Biochemist: The target is a bacterial DNA polymerase, possibly just one domain of it: MTKPIVWVHGDCLSPYNPGLQKYPDAPAIWVWDEALIDEWQLSLKRVTFIYECLLELPVVIRRGDVAQEILAFAREHDGNLVVTANSPSPRFDDICNQIEGFIAVETLEVEPFFDYDGYIDLKRFSRYWKVAQNYVFE

The starting design is a 64-residue minibinder: MTRKEAEILAEAIMGAPPSMNERTLEIFERAFGDDPRLIAFIKKLLTLNDEDEAMRAVDEYLAQ

Structure prediction before any mutation:
């Protein structure tokens, strides 16, 4: 029996995350990457953007080594599959490789958000755009 | 933290509905629970309803 958990990361902070869509009843996790926080690799503007996104997402919030926190979360839920959106980041690849030593990883492609149904819910999208505009101007 | 960064954070917290206060604290305490000045600033902002009060809270935080 497949028991997925969903890993939500910074490259797909959206209610349309394909893992959240495919497995809407699965436990989901966001991890504040301790290395990035400790080394000032996350600007306060990026932190604020992430906060705005996380308010609307059904994710458990953790902090630590990303792969280790995901594996611990999977054990807590008897999960046997980690589901996540694909990312071009080498750090994403490294994290997935660490997890795959213990639990299977399903990587899902992010579908284009615009024009698939001919109309987008602009109220949900405008909150994302408001936060992104604040980031762009600084 | 620069003044502009503090203002952006304050505006984001003030823009969230009060029903999300526990979620806001969870998000920030998980990330920055070992920074008591920042957590106190966020908690202060969550008690405020008014932009002028929020900017005074920013002034107080930056003065420390």
């Amino acid at each position: 029996m497949t028991k997925p958990i969903v890993w939500v990361h910074g490259d797909c902070l959206s209610p349309y995350n394909p893992g959240l869509q495919k497995y809407p009843d699965a436990p989901a996790i966001w991890v504040w990457d301790e290395a990035l926080i400790d080394e000032w690799q996350l600007s306060l503007k990026r932190v604020t953007f992430i906060y705005e996104c996380l308010l609307e997402l059904p994710v458990v919030i953790r902090r630590g080594d990303v792969a280790q926190e995901i594996l611990a979360f999977a054990r807590e839920h008897d999960g046997n599959l980690v589901v996540t959106a694909n990312s071009p980041s080498p750090r994403f690849d490294d994290i997935c490789n660490q997890i795959e030593g213990f639990i299977a990883v399903e990587t899902l492609e992010v579908e284009p958000f615009f024009d698939y149904d001919g109309y987008i819910d602009l109220k949900r999208f405008s909150r994302y755009w408001k936060v992104a505009q604040n980031y762009v101007f600084e | 933290m620069t003044r502009k960064e503090a203002e952006i954070l304050a505006e984001a917290i003030m823009g969230a509905p009060p029903s999300m206060n526990e979620r806001t604290l969870e998000i920030f305490e998980r990330a920055f629970g070992d920074d008591p000045r920042l957590i106190a600033f966020i908690k202060k902002l969550l008690t405020l309803n008014d932009e002028d009060e929020a900017m005074r809270a920013v002034d107080e935080y930056l003065a420390q």

Where do they meet?

Structural biologist: The binder's first two helices cover a largely helical patch containing target Leu44, Lys45, Tyr51 and Leu55, and reach target Trp32, Ile61 and Arg63 on neighbouring strands. All structures and outcomes here are computed, with no experimental confirmation.

Biochemist: In the first round, how does Lys4→Glu affect the favourability of binding?

Structural biologist: It is predicted to go up sharply. In the binder's first helix, Lys4 has no steady partner, whereas Glu4 rests against target Lys45 and forms a salt bridge. Complementary charge probably explains the gain, and this becomes the running best.

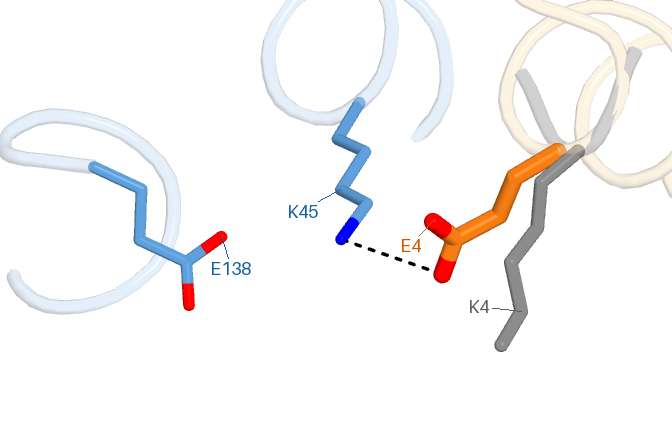
Lys4→Glu near target Lys45 and Glu138, with the old side chain gray, the new one orange and target residues blue. Throughout, dashed lines are the polar contacts of just the one model drawn; only those that persist from model to model count as bonds in the text.

Biochemist: Do Ala16→Val, Arg23→His and Arg30→Met leave affinity intact?

Structural biologist: No, predicted affinity drops steeply. Arg23, in the binder's second helix, hydrogen-bonds to the target backbone at Leu54, Leu57 and Val59, while the shorter His23 merely touches Leu55. Met30 gives up a hydrogen bond to target Ile61, and loop residue Val16 meets target Leu55. The lost bonds may matter, but no substitution is isolated.

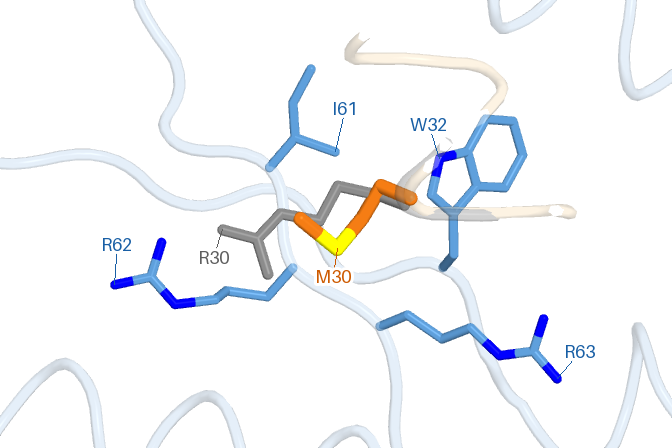
Arg30→Met beside target Trp32, Ile61, Arg62 and Arg63.

Biochemist: Is the variant with Glu4→Gln, Ile13→Pro and Ile27→Glu a gain, a loss or neutral?

Structural biologist: A large predicted loss, with no reliable placement of the binder. Plausibly, Gln4 forfeits the salt bridge, proline disrupts the first helix, and Glu27 puts charge where isoleucine nestles among target Trp32, Tyr51, Leu54, Leu55 and Ile61.

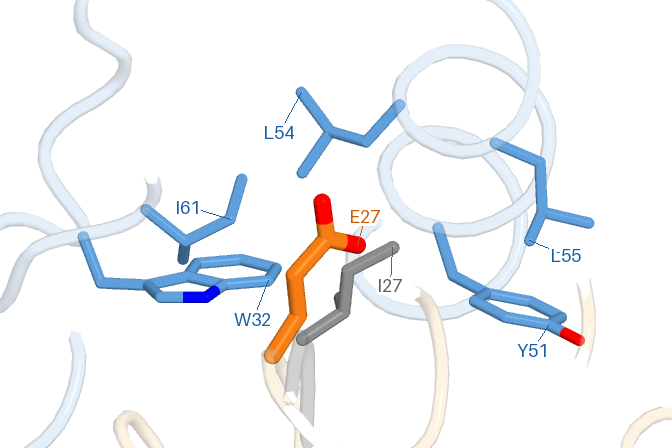
Ile27→Glu laid onto the earlier pose, among target Trp32, Tyr51, Leu54, Leu55 and Ile61.

Biochemist: If built, would a variant with Met20→Lys, Phe28→Leu and Arg30→Ala beat the running best?

Structural biologist: Most likely, yes, according to the prediction. Along the second helix, Lys20 keeps contact with target Leu55 and adds a hydrogen bond to its backbone, while Leu28 still meets target Tyr51. Ala30 loses the bond to target Ile61 but removes a positive charge near target Arg62. The credit cannot be divided, and all three carry forward.

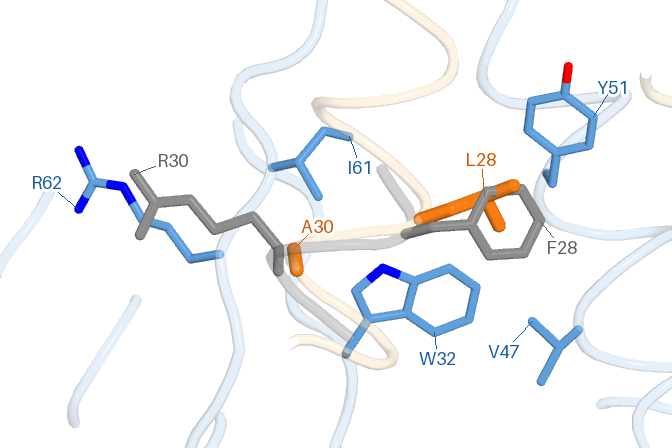
Arg30→Ala and Phe28→Leu with target Trp32, Val47, Tyr51, Ile61 and Arg62.

Biochemist: What's the binding outcome of Ala16→Ile, Arg23→Ile and Thr24→Glu?

Structural biologist: A large computed reduction, and the binder's position becomes uncertain. Isoleucine cannot reproduce Arg23's side-chain hydrogen bonds, and Glu24 brings length and charge where threonine bonds to target Tyr51. Either could hurt, as could extra bulk at position 16.

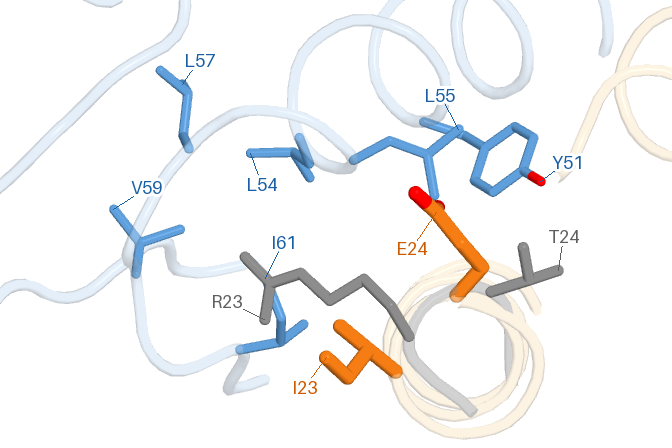
Arg23→Ile and Thr24→Glu laid onto the earlier pose, near target Tyr51, Leu54, Leu57 and Val59.

Biochemist: Does binding rise after Glu4→Lys, Ile27→Glu and Ala31→Pro?

Structural biologist: No, it is predicted to fall heavily, and no trustworthy complex emerges. The old contacts suggest reasons: Lys4 undoes the charge pairing, Glu27 again faces hydrophobic residues, and proline may distort the helix where Ala31's backbone bonds to target Arg63.

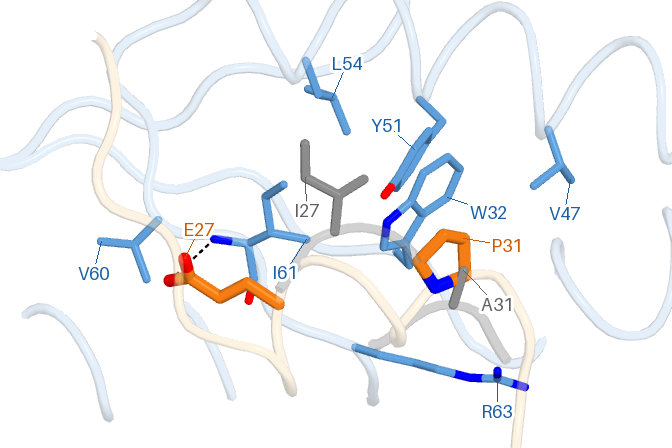
Ile27→Glu and Ala31→Pro with target Trp32, Tyr51, Ile61 and Arg63.

Biochemist: How do Lys20→Arg, Arg23→Met and Phe32→Trp affect the favourability of binding?

Structural biologist: It is essentially unaffected in the prediction, so the running best stands. Met23 loses arginine's hydrogen bonds but still lies against target Leu55 and Ile61. The binder's new Trp32 keeps phenylalanine's contacts with target Leu44 and Val47. New salt bridges, from Arg20 to target Glu56 and binder Asp34 to target Arg63, may compensate for the lost bonds.

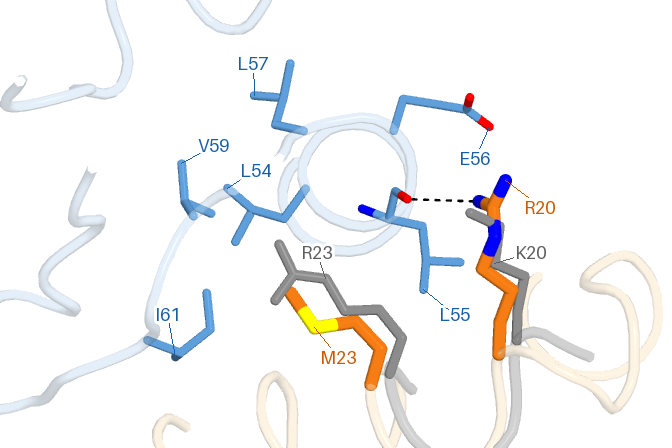
Arg23→Met and Lys20→Arg near target Leu55, Glu56 and Ile61.

Biochemist: Does affinity survive Thr24→Ile, Leu28→Phe and Ala30→Lys intact?

Structural biologist: No, modelled affinity drops greatly. Ile24 and Phe28 both touch target Tyr51, but threonine's hydrogen bond is gone, as is Lys20's bond to target Leu55. Lys30 reaches target Ile61. Lost bonds or crowding around Tyr51 could be responsible.

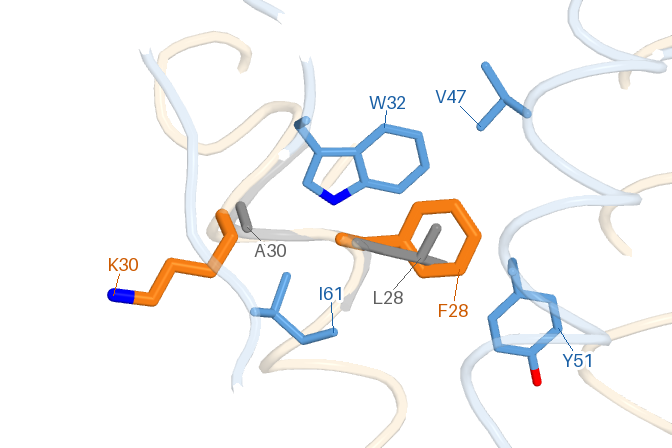
Ala30→Lys and Leu28→Phe with target Trp32, Val47, Tyr51 and Ile61.

Biochemist: How would you label Ala12→Glu, Lys20→Asp and Phe32→Leu: gain, loss or neutral?

Structural biologist: Neutral, as computed. Glu12 reaches target Thr48 but sits near the like charge of target Glu52. Asp20 lacks the bond to target Leu55, Arg23 loses its bond to target Leu54, and Leu32 preserves the loop's contacts. New links from binder Ala30 and Asp34 to target Arg63 may offset the costs.

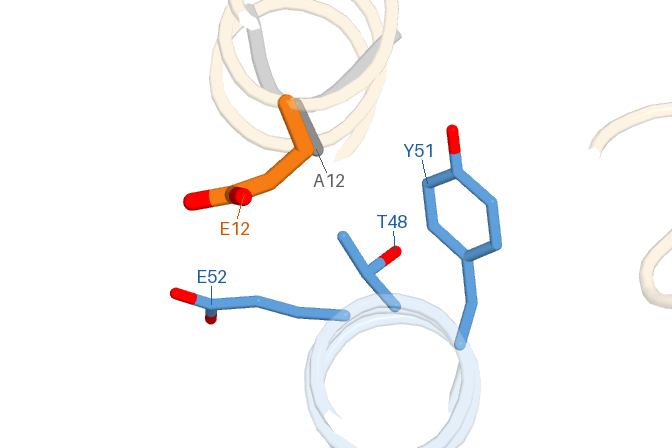
Ala12→Glu beside target Thr48, Tyr51 and Glu52.

Biochemist: Would Ala30→Lys alone beat the running best?

Structural biologist: Probably not; they are predicted to be even. Alanine only grazes the target, while lysine lies along target Ile61 and bonds to its backbone, without evident benefit. This suggests that round eight's loss involves Ile24, Phe28 or both.

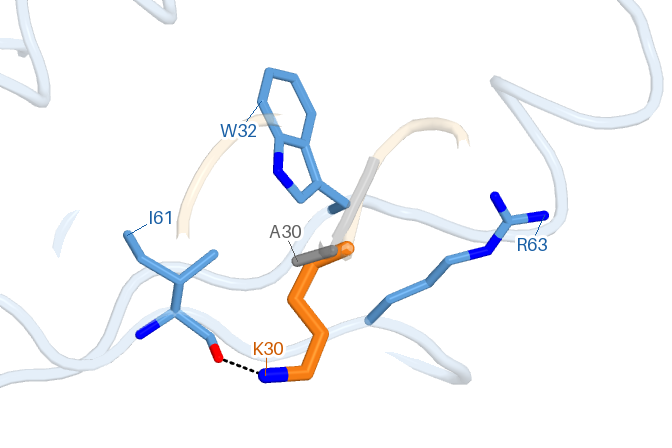
Ala30→Lys near target Trp32, Ile61 and Arg63.

Biochemist: What comes of Leu9→Phe, Arg23→Tyr and Ala31→Leu?

Structural biologist: No meaningful shift in predicted binding. Tyr23 bonds to the same target backbone positions as arginine. Phe9 reaches target Leu44, and Leu31 adds target Ile37 and Val47, while Ile27 loses touch with target Leu55. The extra hydrophobic contact brings no net advantage.

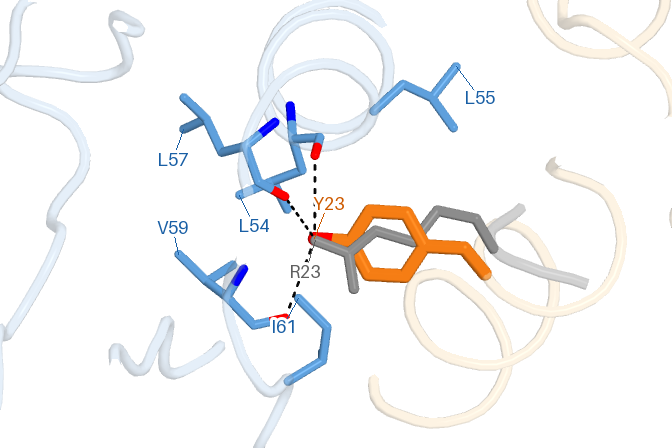
Arg23→Tyr with target Leu54, Leu55, Leu57, Val59 and Ile61.

Biochemist: Does binding rise after Ile13→Val?

Structural biologist: No, predicted binding stays flat. Valine still meets target Tyr51 from the first helix, so isoleucine's extra carbon appears dispensable.

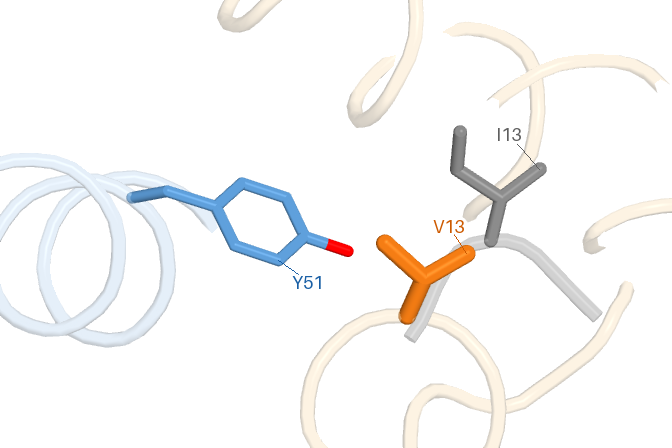
Ile13→Val beside target Tyr51.

Biochemist: What does Ile8→Val do to the favourability of binding?

Structural biologist: It is computed to be about the same. The shorter side chain, also in the first helix, keeps target Thr48 but no longer reaches target Lys45, a contact that seems to contribute little.

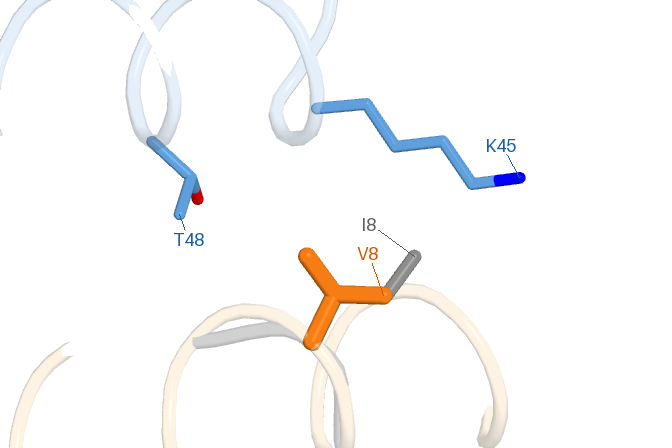
Ile8→Val near target Lys45 and Thr48.

Biochemist: Does the binder substitution Glu51→Pro leave affinity intact?

Structural biologist: Yes, predicted affinity is intact. Neither residue makes steady target contact from the fourth helix. Proline can destabilise helices, though, so this is no assurance about folding.

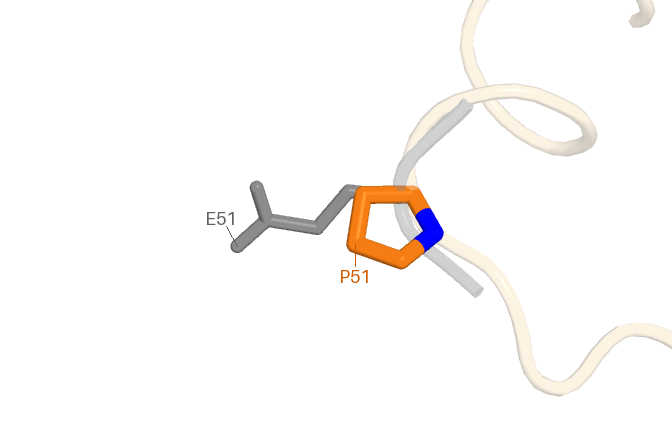
Binder Glu51→Pro, with no target residue close enough to draw.

Biochemist: Gain, loss or neutral for Glu5→Gly, Lys20→Pro and Arg23→Lys?

Structural biologist: A large predicted loss. Gly5 scarcely reaches target Leu44, Pro20 lets go of target Leu55, and Lys23 keeps arginine's charge without its hydrogen bonds. Glu4's salt bridge also disappears. Glycine and proline may loosen their helices, but the causes cannot be separated.

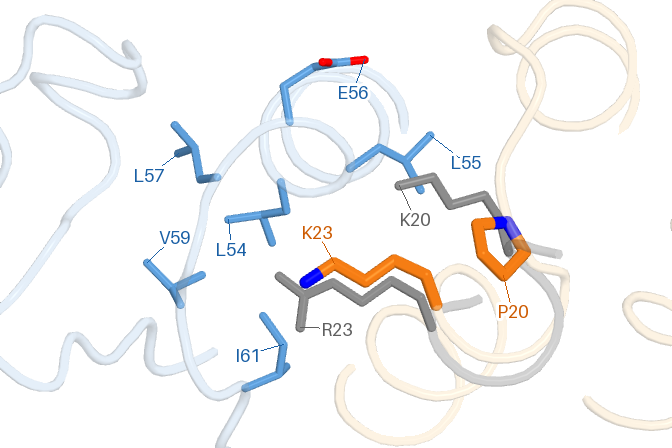
Arg23→Lys and Lys20→Pro near target Leu54, Leu55, Leu57 and Val59.

Biochemist: Would a variant with Lys20→Met, Leu28→Phe and Leu38→Ile beat the running best?

Structural biologist: Probably not; it is expected to fall short. Met20 touches target Leu55 without bonding to it, Phe28 still meets target Tyr51, and position 38, in the third helix, has no steady target contact either way. Asp20 also lacks that bond in a neutral variant, whereas both returns to Phe28 accompany losses. That casts suspicion on phenylalanine without isolating it.

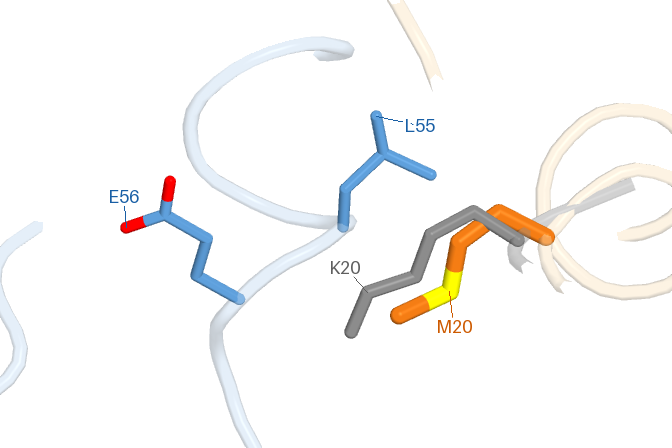
Lys20→Met beside target Leu55 and Glu56.

Biochemist: Which design is best overall?

Structural biologist: The one from round four, carrying Lys4→Glu, Met20→Lys, Phe28→Leu and Arg30→Ala. It has a confidently modelled interface and is predicted to bind far better than the start: MTREEAEILAEAIMGAPPSKNERTLEILEAAFGDDPRLIAFIKKLLTLNDEDEAMRAVDEYLAQ

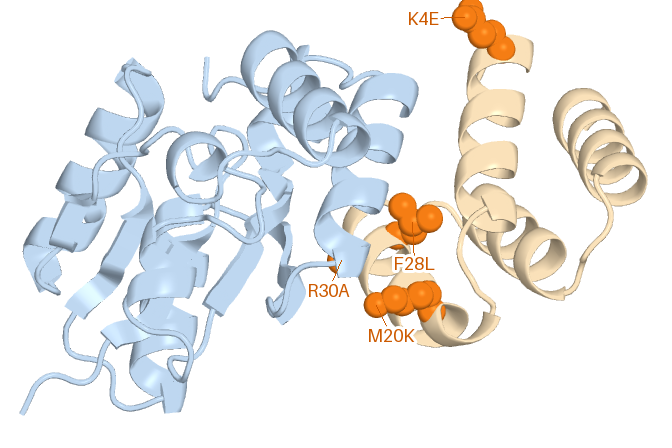
The final complex, with the target pale blue, the binder pale orange and substituted side chains as orange spheres.

Biochemist: What does this target want from a binder?

Structural biologist: The predictions favour glutamate at binder position 4, opposite target Lys45, the only gain traced to a single substitution. They also favour keeping a hydrophobic centre, with Ile27 among the target's aromatic and aliphatic side chains, and Leu28 and hydrogen-bonding Thr24 against target Tyr51.

Further along, Lys20 and Arg23 bond to the target backbone. Arginine or aspartate at 20, and tyrosine or methionine at 23, are tolerated alongside other substitutions. Alanine suffices at 30, valine at 8 or 13, and several hydrophobic side chains serve at 32.

Though the evidence comes from combined substitutions, the predictions argue against charge at 27, replacing Thr24, restoring Phe28, putting histidine, isoleucine or lysine at 23, and placing proline in the helices that touch the target.